Interviewer: The target is a peptidoglycan-binding protein from Inconstantimicrobium porci, possibly just one domain: MPYTKAYTESRFDPVKIANDYLNGDSKKIKQLQYILQALGYSFDKIDGICGPKTTKYIGELQKELGLNVDYKFGPHTIEKALALIKENW

The starting binder is a nanobody, numbered sequentially along its chain: QVQLVESGGGLVQAGGSLRLSCGASGTKYRFVVRGWYRQASGKQRELVASIKSYGKTDYADSVKGRFTISRDNAKNTVYLQMNSLKPEDTAVYYCKATSYIGEDRYDYWGQGTQVTVSS

Predicted structure:
């Protein structure tokens, strides 16, 4: 049976999007989790795993920053998050 | 030795208003999130409203449009303005604050203040 691109693309998976963007890099994911924590997005443990909770927080933060909610925690999102932390320090 | 002290509870008629206050003392730590929870008799404690360190607020669906969380950083105090009160809002209201020291999370709770809404 031939594999079709449409079959795999019919599934929207924010957790996979966020993880793929970060390359599963535990150290970078921990840094992102600390940024979220400083803004009041609470974690029970900083574990370096971009699971459903971390992914949800990325989307919520992007919405609050006025960004497209694409779940890609890149340099632009980081810059705005750090600015927001600084403004409320 | 962080202490959170709630005030402003009491008895009020349905349709009335109350303003709860929660002062924090004994802390040199910054709170990353503060909030109000309530527990009605025989029920689980539930989130009512929260405010993040940068000012973002969140509300339980049952109180949206009627309750407003706010803060005064100079007084290290958070408030819950409760309007259009209903008998269903009767509960003990608790303030909560969260801080982090390194990776360790610390949750602080007040003693609670009773709110009773008569029909």
């Amino acid at each position: 049976m031939p594999y079709t691109k449409a079959y795999t693309e019919s599934r929207f998976d924010p957790v996979k999007i966020a993880n793929d963007y970060l390359n599963g890099d535990s150290k970078k994911i921990k840094q992102l989790q600390y940024i979220l924590q400083a803004l009041g997005y609470s974690f029970d443990k900083i574990d370096g795993i971009c699971g459903p909770k971390t992914t949800k927080y990325i989307g919520e933060l992007q919405k609050e920053l006025g960004l497209n909610v694409d779940y890609k925690f890149g340099p632009h999102t980081i810059e705005k998050a750090l600015a927001l932390i600084k403004e409320n320090w | 030795q962080v202490q959170l002290v709630e005030s402003g509870g009491g008895l009020v008629q349905a349709g009335g208003s109350l303003r709860l206050s929660c002062g924090a003392s004994g802390t040199k730590y910054r709170f990353v999130v503060r909030g109000w929870y309530r527990q009605a008799s025989g029920k689980q404690r539930e989130l009512v409203a929260s405010i993040k360190s940068y000012g973002k607020t969140d509300y339980a669906d049952s109180v949206k449009g009627r309750f407003t969380i706010s803060r005064d950083n100079a007084k290290n105090t958070v408030y819950l303005q409760m309007n259009s009160l209903k008998p269903e809002d009767t509960a003990v209201y608790y303030c909560k604050a969260t801080s982090y020291i390194g990776e360790d999370r610390y949750d602080y709770w007040g003693q609670g203040t009773q709110v009773t809404v008569s029909s």

What is the site like?

Designer: Target helices contribute Y34, Q37, A38, L39, E60, L61, E64, L84 and N88, and loops add G40, Y41, F43, D44 and W89, mixing hydrophobic, polar and acidic groups. All structures and binding effects here are model predictions, and experiments might disagree.

Interviewer: The first trial is Y100S, in the binder's CDR3. What happens?

Designer: It underperforms the starting design in silico. Neither version has a reliable pose, so contacts cannot explain the cost of removing the ring.

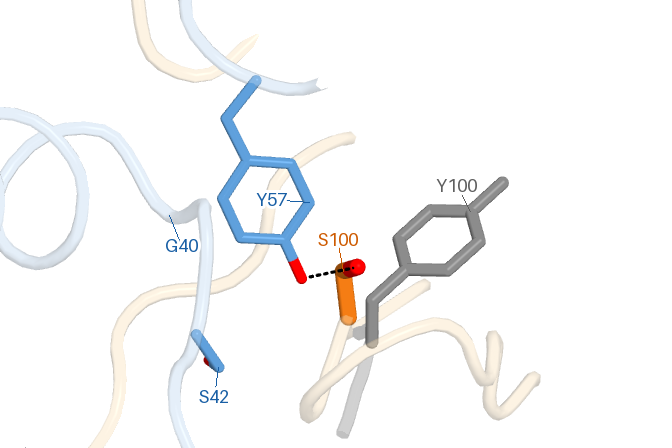
Y100S near target G40, S42 and Y57, with the old binder overlaid on the new pose, the old side chain gray, the new orange and target residues blue. Only one of the repeated predictions is pictured each time, with dashes for its possible hydrogen bonds; a bond that most other predictions lack is treated as absent in the text.

Interviewer: And K52V, in CDR2?

Designer: The modelled interaction gets weaker. A long, positive side chain becomes short and hydrophobic, but the binder's placement remains uncertain.

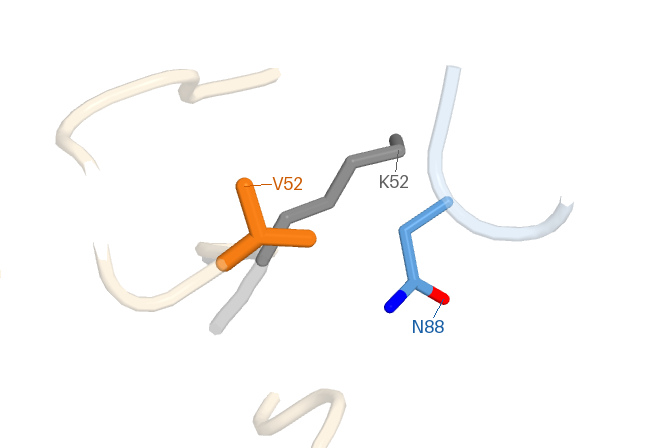
K52V near target N88, with the old binder overlaid on the new pose.

Interviewer: What about Y54L, in the same loop?

Designer: It also underperforms in silico. Leucine lacks tyrosine's ring and hydroxyl, though without a settled pose I cannot say which matters.

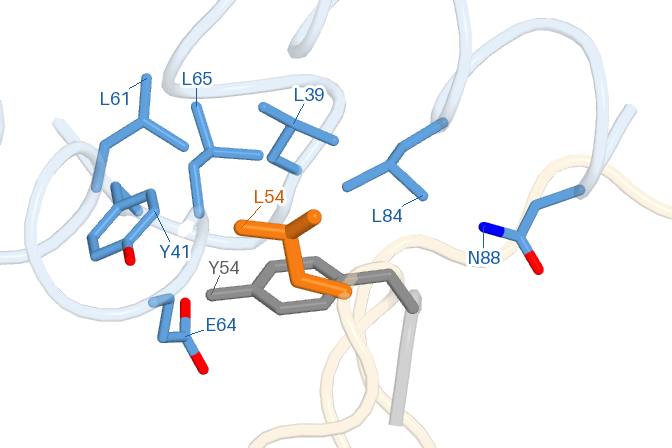
Y54L among target L39, Y41, L61, E64, L65, L84 and N88.

Interviewer: How does R30V fare in CDR1?

Designer: The swap weakens the modelled interaction. It removes charge and reach, and again there are no dependable contacts to interpret.

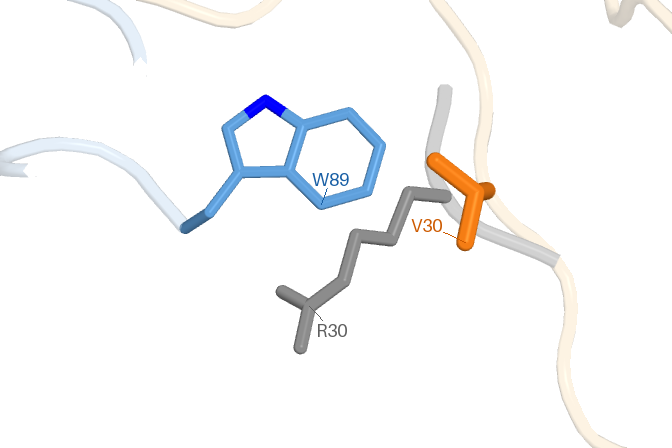
R30V beside target W89.

Interviewer: And G102D, in CDR3?

Designer: It is about level in silico. Replacing flexible glycine with an acid leaves the pose unresolved, and the starting sequence remains the working design.

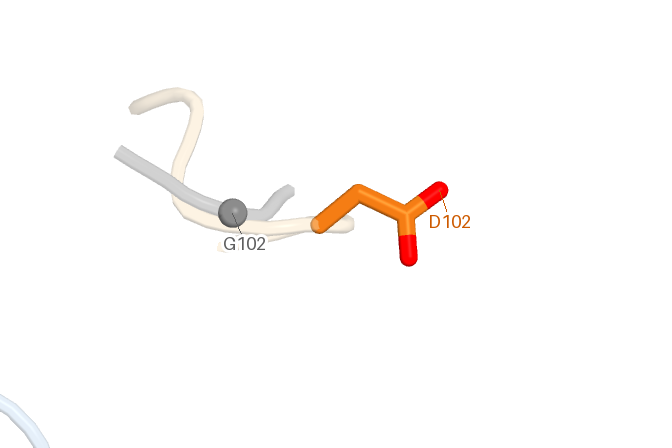
G102D, with no target residue close enough to draw.

Interviewer: What does S53N do in CDR2?

Designer: The modelled interaction gets stronger, and this becomes the working design. A credible pose appears, with binder N53 hydrogen-bonding to the backbone of target A38 and resting against L39. Asparagine's amide reaches farther than serine's hydroxyl, which may help position the loop.

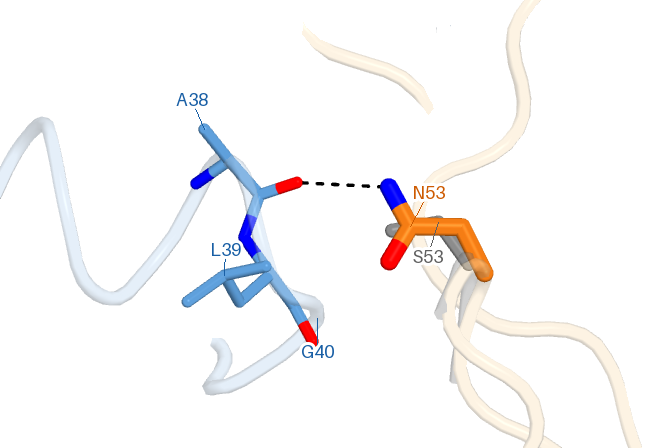
S53N with target A38, L39 and G40.

Interviewer: Next is R30K/Y54W/D104Q, one swap in each CDR.

Designer: Together they outperform the working design in silico, and all are carried forward. Binder Y54 lay against target L39, Y41, E64 and L84, hydrogen-bonding to Y41. W54 keeps that packing, extends it to target L61 and N88, and hydrogen-bonds to the L39 backbone instead.

Binder R30 leaned on target W89, whereas K30 only grazes N88 and W89, and binder V32 now meets W89. Position 104 has no lasting contact either way. The larger ring plausibly covers the hydrophobic patch better, but this trial cannot credit any single swap.

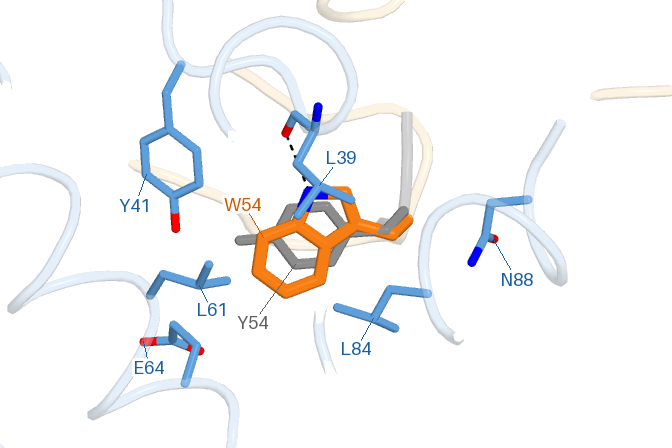
Y54W among target L39, Y41, L61, E64, L84 and N88.

Interviewer: What about R105K, in CDR3?

Designer: The modelled interaction is essentially unchanged, so arginine stays. It hydrogen-bonds to the backbone of target F43, while lysine just brushes S42 and F43. That bond seems dispensable here.

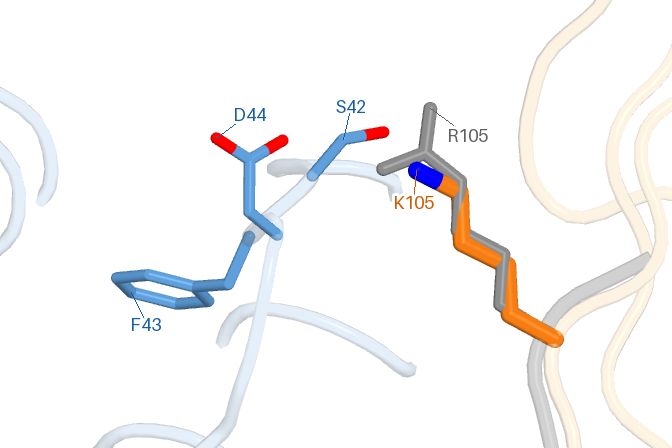
R105K near target S42, F43 and D44.

Interviewer: And N53L?

Designer: It roughly ties in silico and is not kept. Leucine gives up the bond to target A38's backbone and settles against N88 and W89, so packing may make up for the lost polar contact.

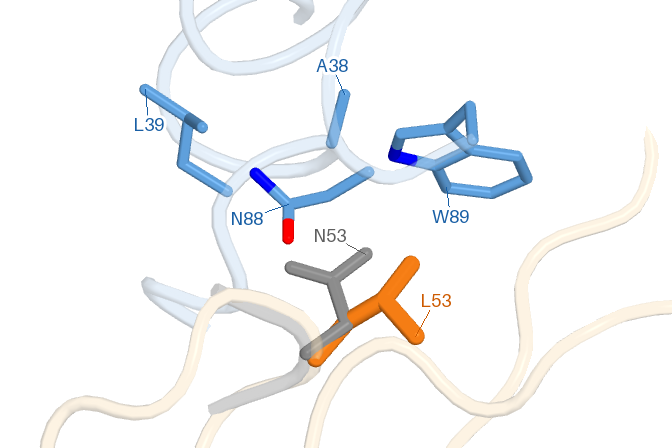
N53L with target A38, L39, N88 and W89.

Interviewer: What does K52R do?

Designer: It underperforms in silico. Arginine retains lysine's packing on target G40 and Y41 and adds a hydrogen bond to the G40 backbone, while binder N53 picks up target W89. However, binder Y100 loses its bond to target Q37, and binder R105 its bond to the F43 backbone. The bulkier tip may shift how the nanobody sits.

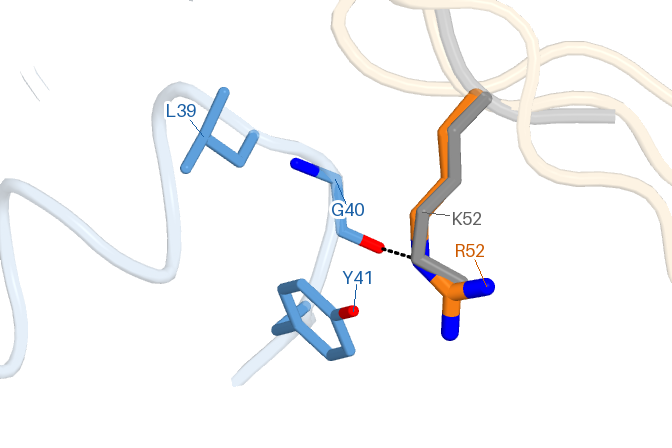
K52R with target L39, G40 and Y41.

Interviewer: And K56D, farther along CDR2?

Designer: The modelled interaction gets much weaker. Binder K56 lies against target E64, and with aspartate the pose becomes unreliable. Putting a shorter, negative side chain beside that glutamate probably turns attraction into repulsion.

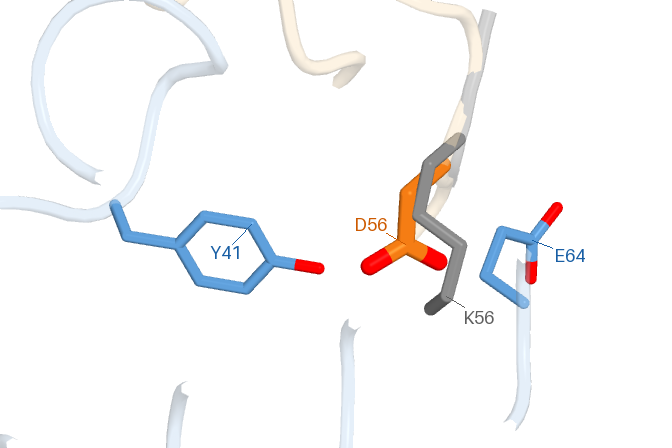
K56D near target Y41 and E64.

Interviewer: How about W54L?

Designer: It underperforms badly in silico. Tryptophan spans the patch around target L39, Y41, L61 and L84, while leucine yields no trustworthy pose. Hydrophobicity alone seems insufficient, since leucine has neither the broad ring nor the NH that can bond to target L39's backbone.

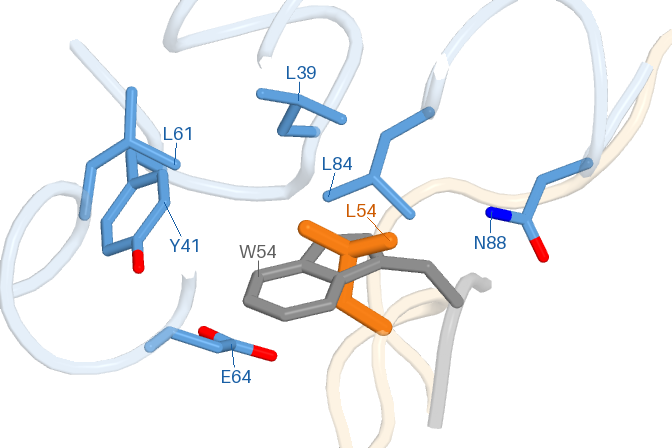
W54L among target L39, Y41, L61, E64, L84 and N88.

Interviewer: What comes of V32I/N53L/Y100H, across the three CDRs?

Designer: A far weaker modelled interaction. Beforehand, binder V32 touches target A38, G40 and W89, binder N53 bonds to the A38 backbone, and binder Y100 bonds to and rests on Q37. Afterwards the pose is uncertain. N53L alone is tolerated, which points to the other swaps or the combination.

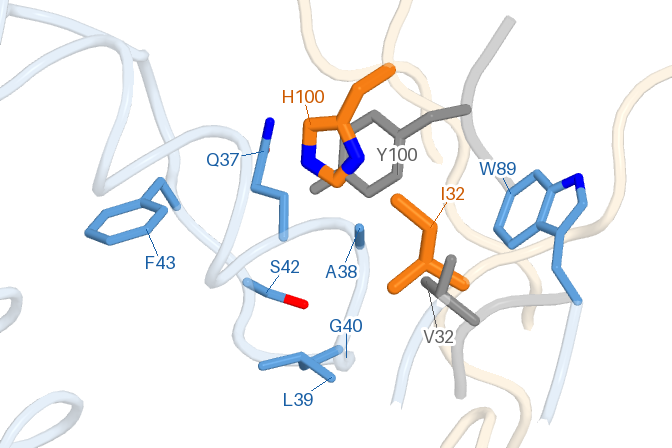
V32I and Y100H with target Q37, A38, L39, G40, S42, F43 and W89.

Interviewer: And E103V, in CDR3?

Designer: It makes little difference in silico, so glutamate stays. Both side chains lie against target Y34, but only glutamate hydrogen-bonds to it, suggesting that the bond adds little.

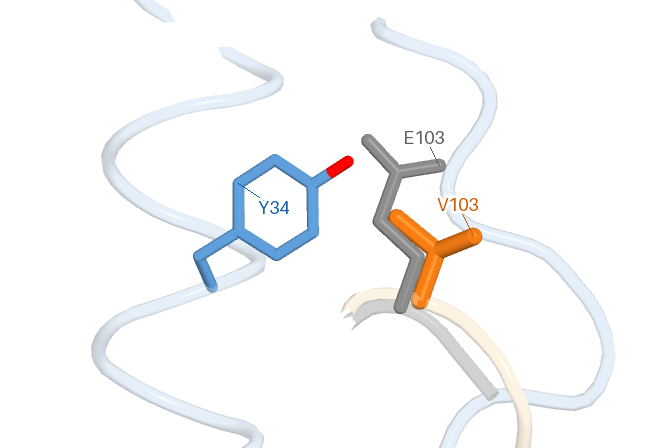
E103V beside target Y34.

Interviewer: What about Y100F?

Designer: The modelled interaction holds steady, and the swap is not adopted. Without the hydroxyl, the ring still rests on target Q37 but cannot hydrogen-bond to it, and binder V33 gains contact with target G40. The hydroxyl looks unnecessary.

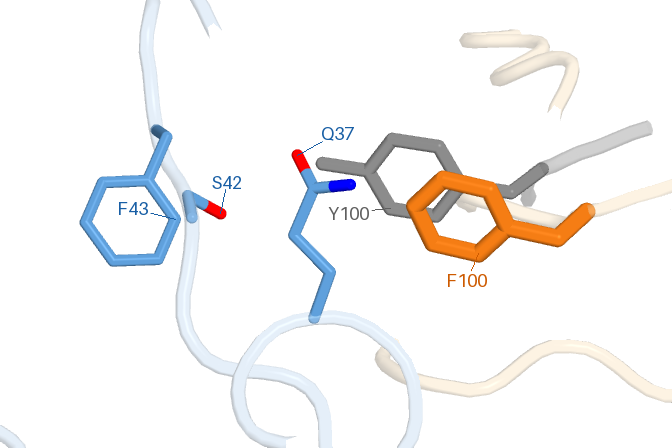
Y100F near target Q37, S42 and F43.

Interviewer: And V32Y, in CDR1?

Designer: This one underperforms in silico. Tyrosine keeps valine's contacts with target A38 and W89 but exchanges G40 for Q37, and binder Y100 loses its bond to Q37. The ring may be too bulky to sit close against the glycine.

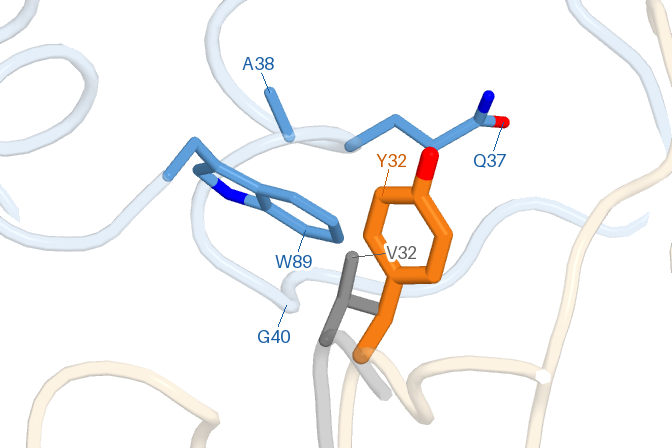
V32Y with target Q37, A38, G40 and W89.

Interviewer: What does Y100S do in the current working design?

Designer: It outperforms by a wide margin in silico and becomes the working design. Serine hardly reaches target Q37 and A38, giving up tyrosine's bond and packing on Q37. The gains lie elsewhere: binder R105 now rests on target Q37, binder V33 meets G40, and binder N53 hydrogen-bonds to the N88 backbone.

Removing the ring may let the neighbours settle closer. Phenylalanine, which keeps the bulk, brings no gain despite the same V33 contact. Since Y100S underperforms in the starting sequence, its predicted benefit apparently depends on the swaps already carried forward.

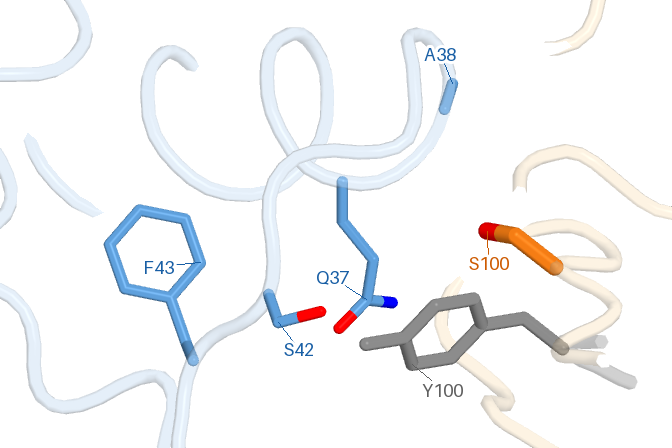
Y100S near target Q37, A38, S42 and F43.

Interviewer: And K52R, with that serine in place?

Designer: The modelled interaction weakens sharply, so lysine stays. Arginine again keeps the packing on target G40 and Y41 and adds a bond to the G40 backbone. These contacts do not explain the drop, but they show that an extra hydrogen bond guarantees nothing.

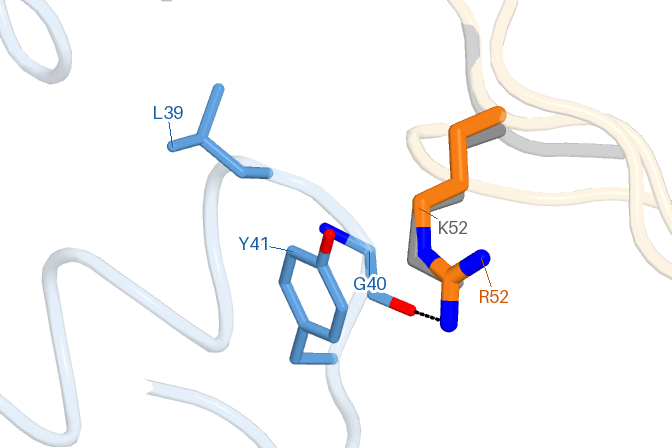
K52R beside target L39, G40 and Y41.

Interviewer: Which design comes out best overall?

Designer: The one carrying R30K/S53N/Y54W/Y100S/D104Q, which far outperforms the start in silico, although its predicted interface earns only moderate confidence: QVQLVESGGGLVQAGGSLRLSCGASGTKYKFVVRGWYRQASGKQRELVASIKNWGKTDYADSVKGRFTISRDNAKNTVYLQMNSLKPEDTAVYYCKATSSIGEQRYDYWGQGTQVTVSS

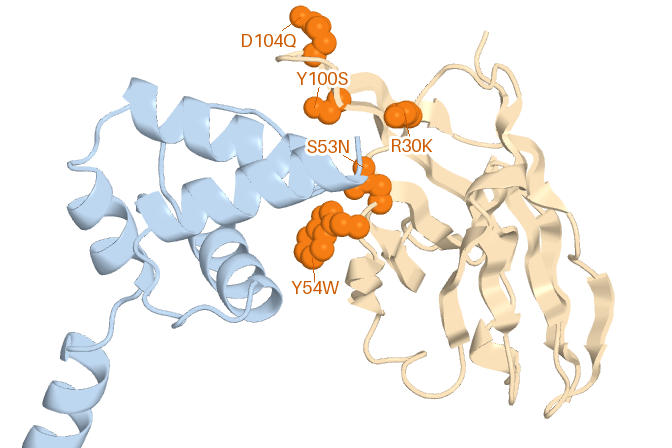
The final complex, with the target pale blue, the binder pale orange and side chains that differ from the start as orange spheres.

Interviewer: So what does this target want from a binder?

Designer: The predictions favor an interface centred on CDR2. Binder position 54 wants a broad aromatic, with tryptophan covering target L39, Y41, L61 and L84 and bonding to the backbone. Lysine suits binder 52, against target G40 and Y41, and binder 56, beside target E64. Asparagine at binder 53 offers a backbone bond to target N88, though leucine is tolerated in an earlier design.

Around that core, they favor compact valine at binder 32 and, with the other swaps present, small serine at 100. Binder K30, E103 and R105 meet target W89, Y34 and Q37 respectively, and the hydrogen bonds tested at 103 and 105 seem optional.

They disfavor leucine at binder 54, arginine or valine at 52, tyrosine at 32 and aspartate at 56. Binder D58 also remains near target E60, a possible repulsion that no trial tests.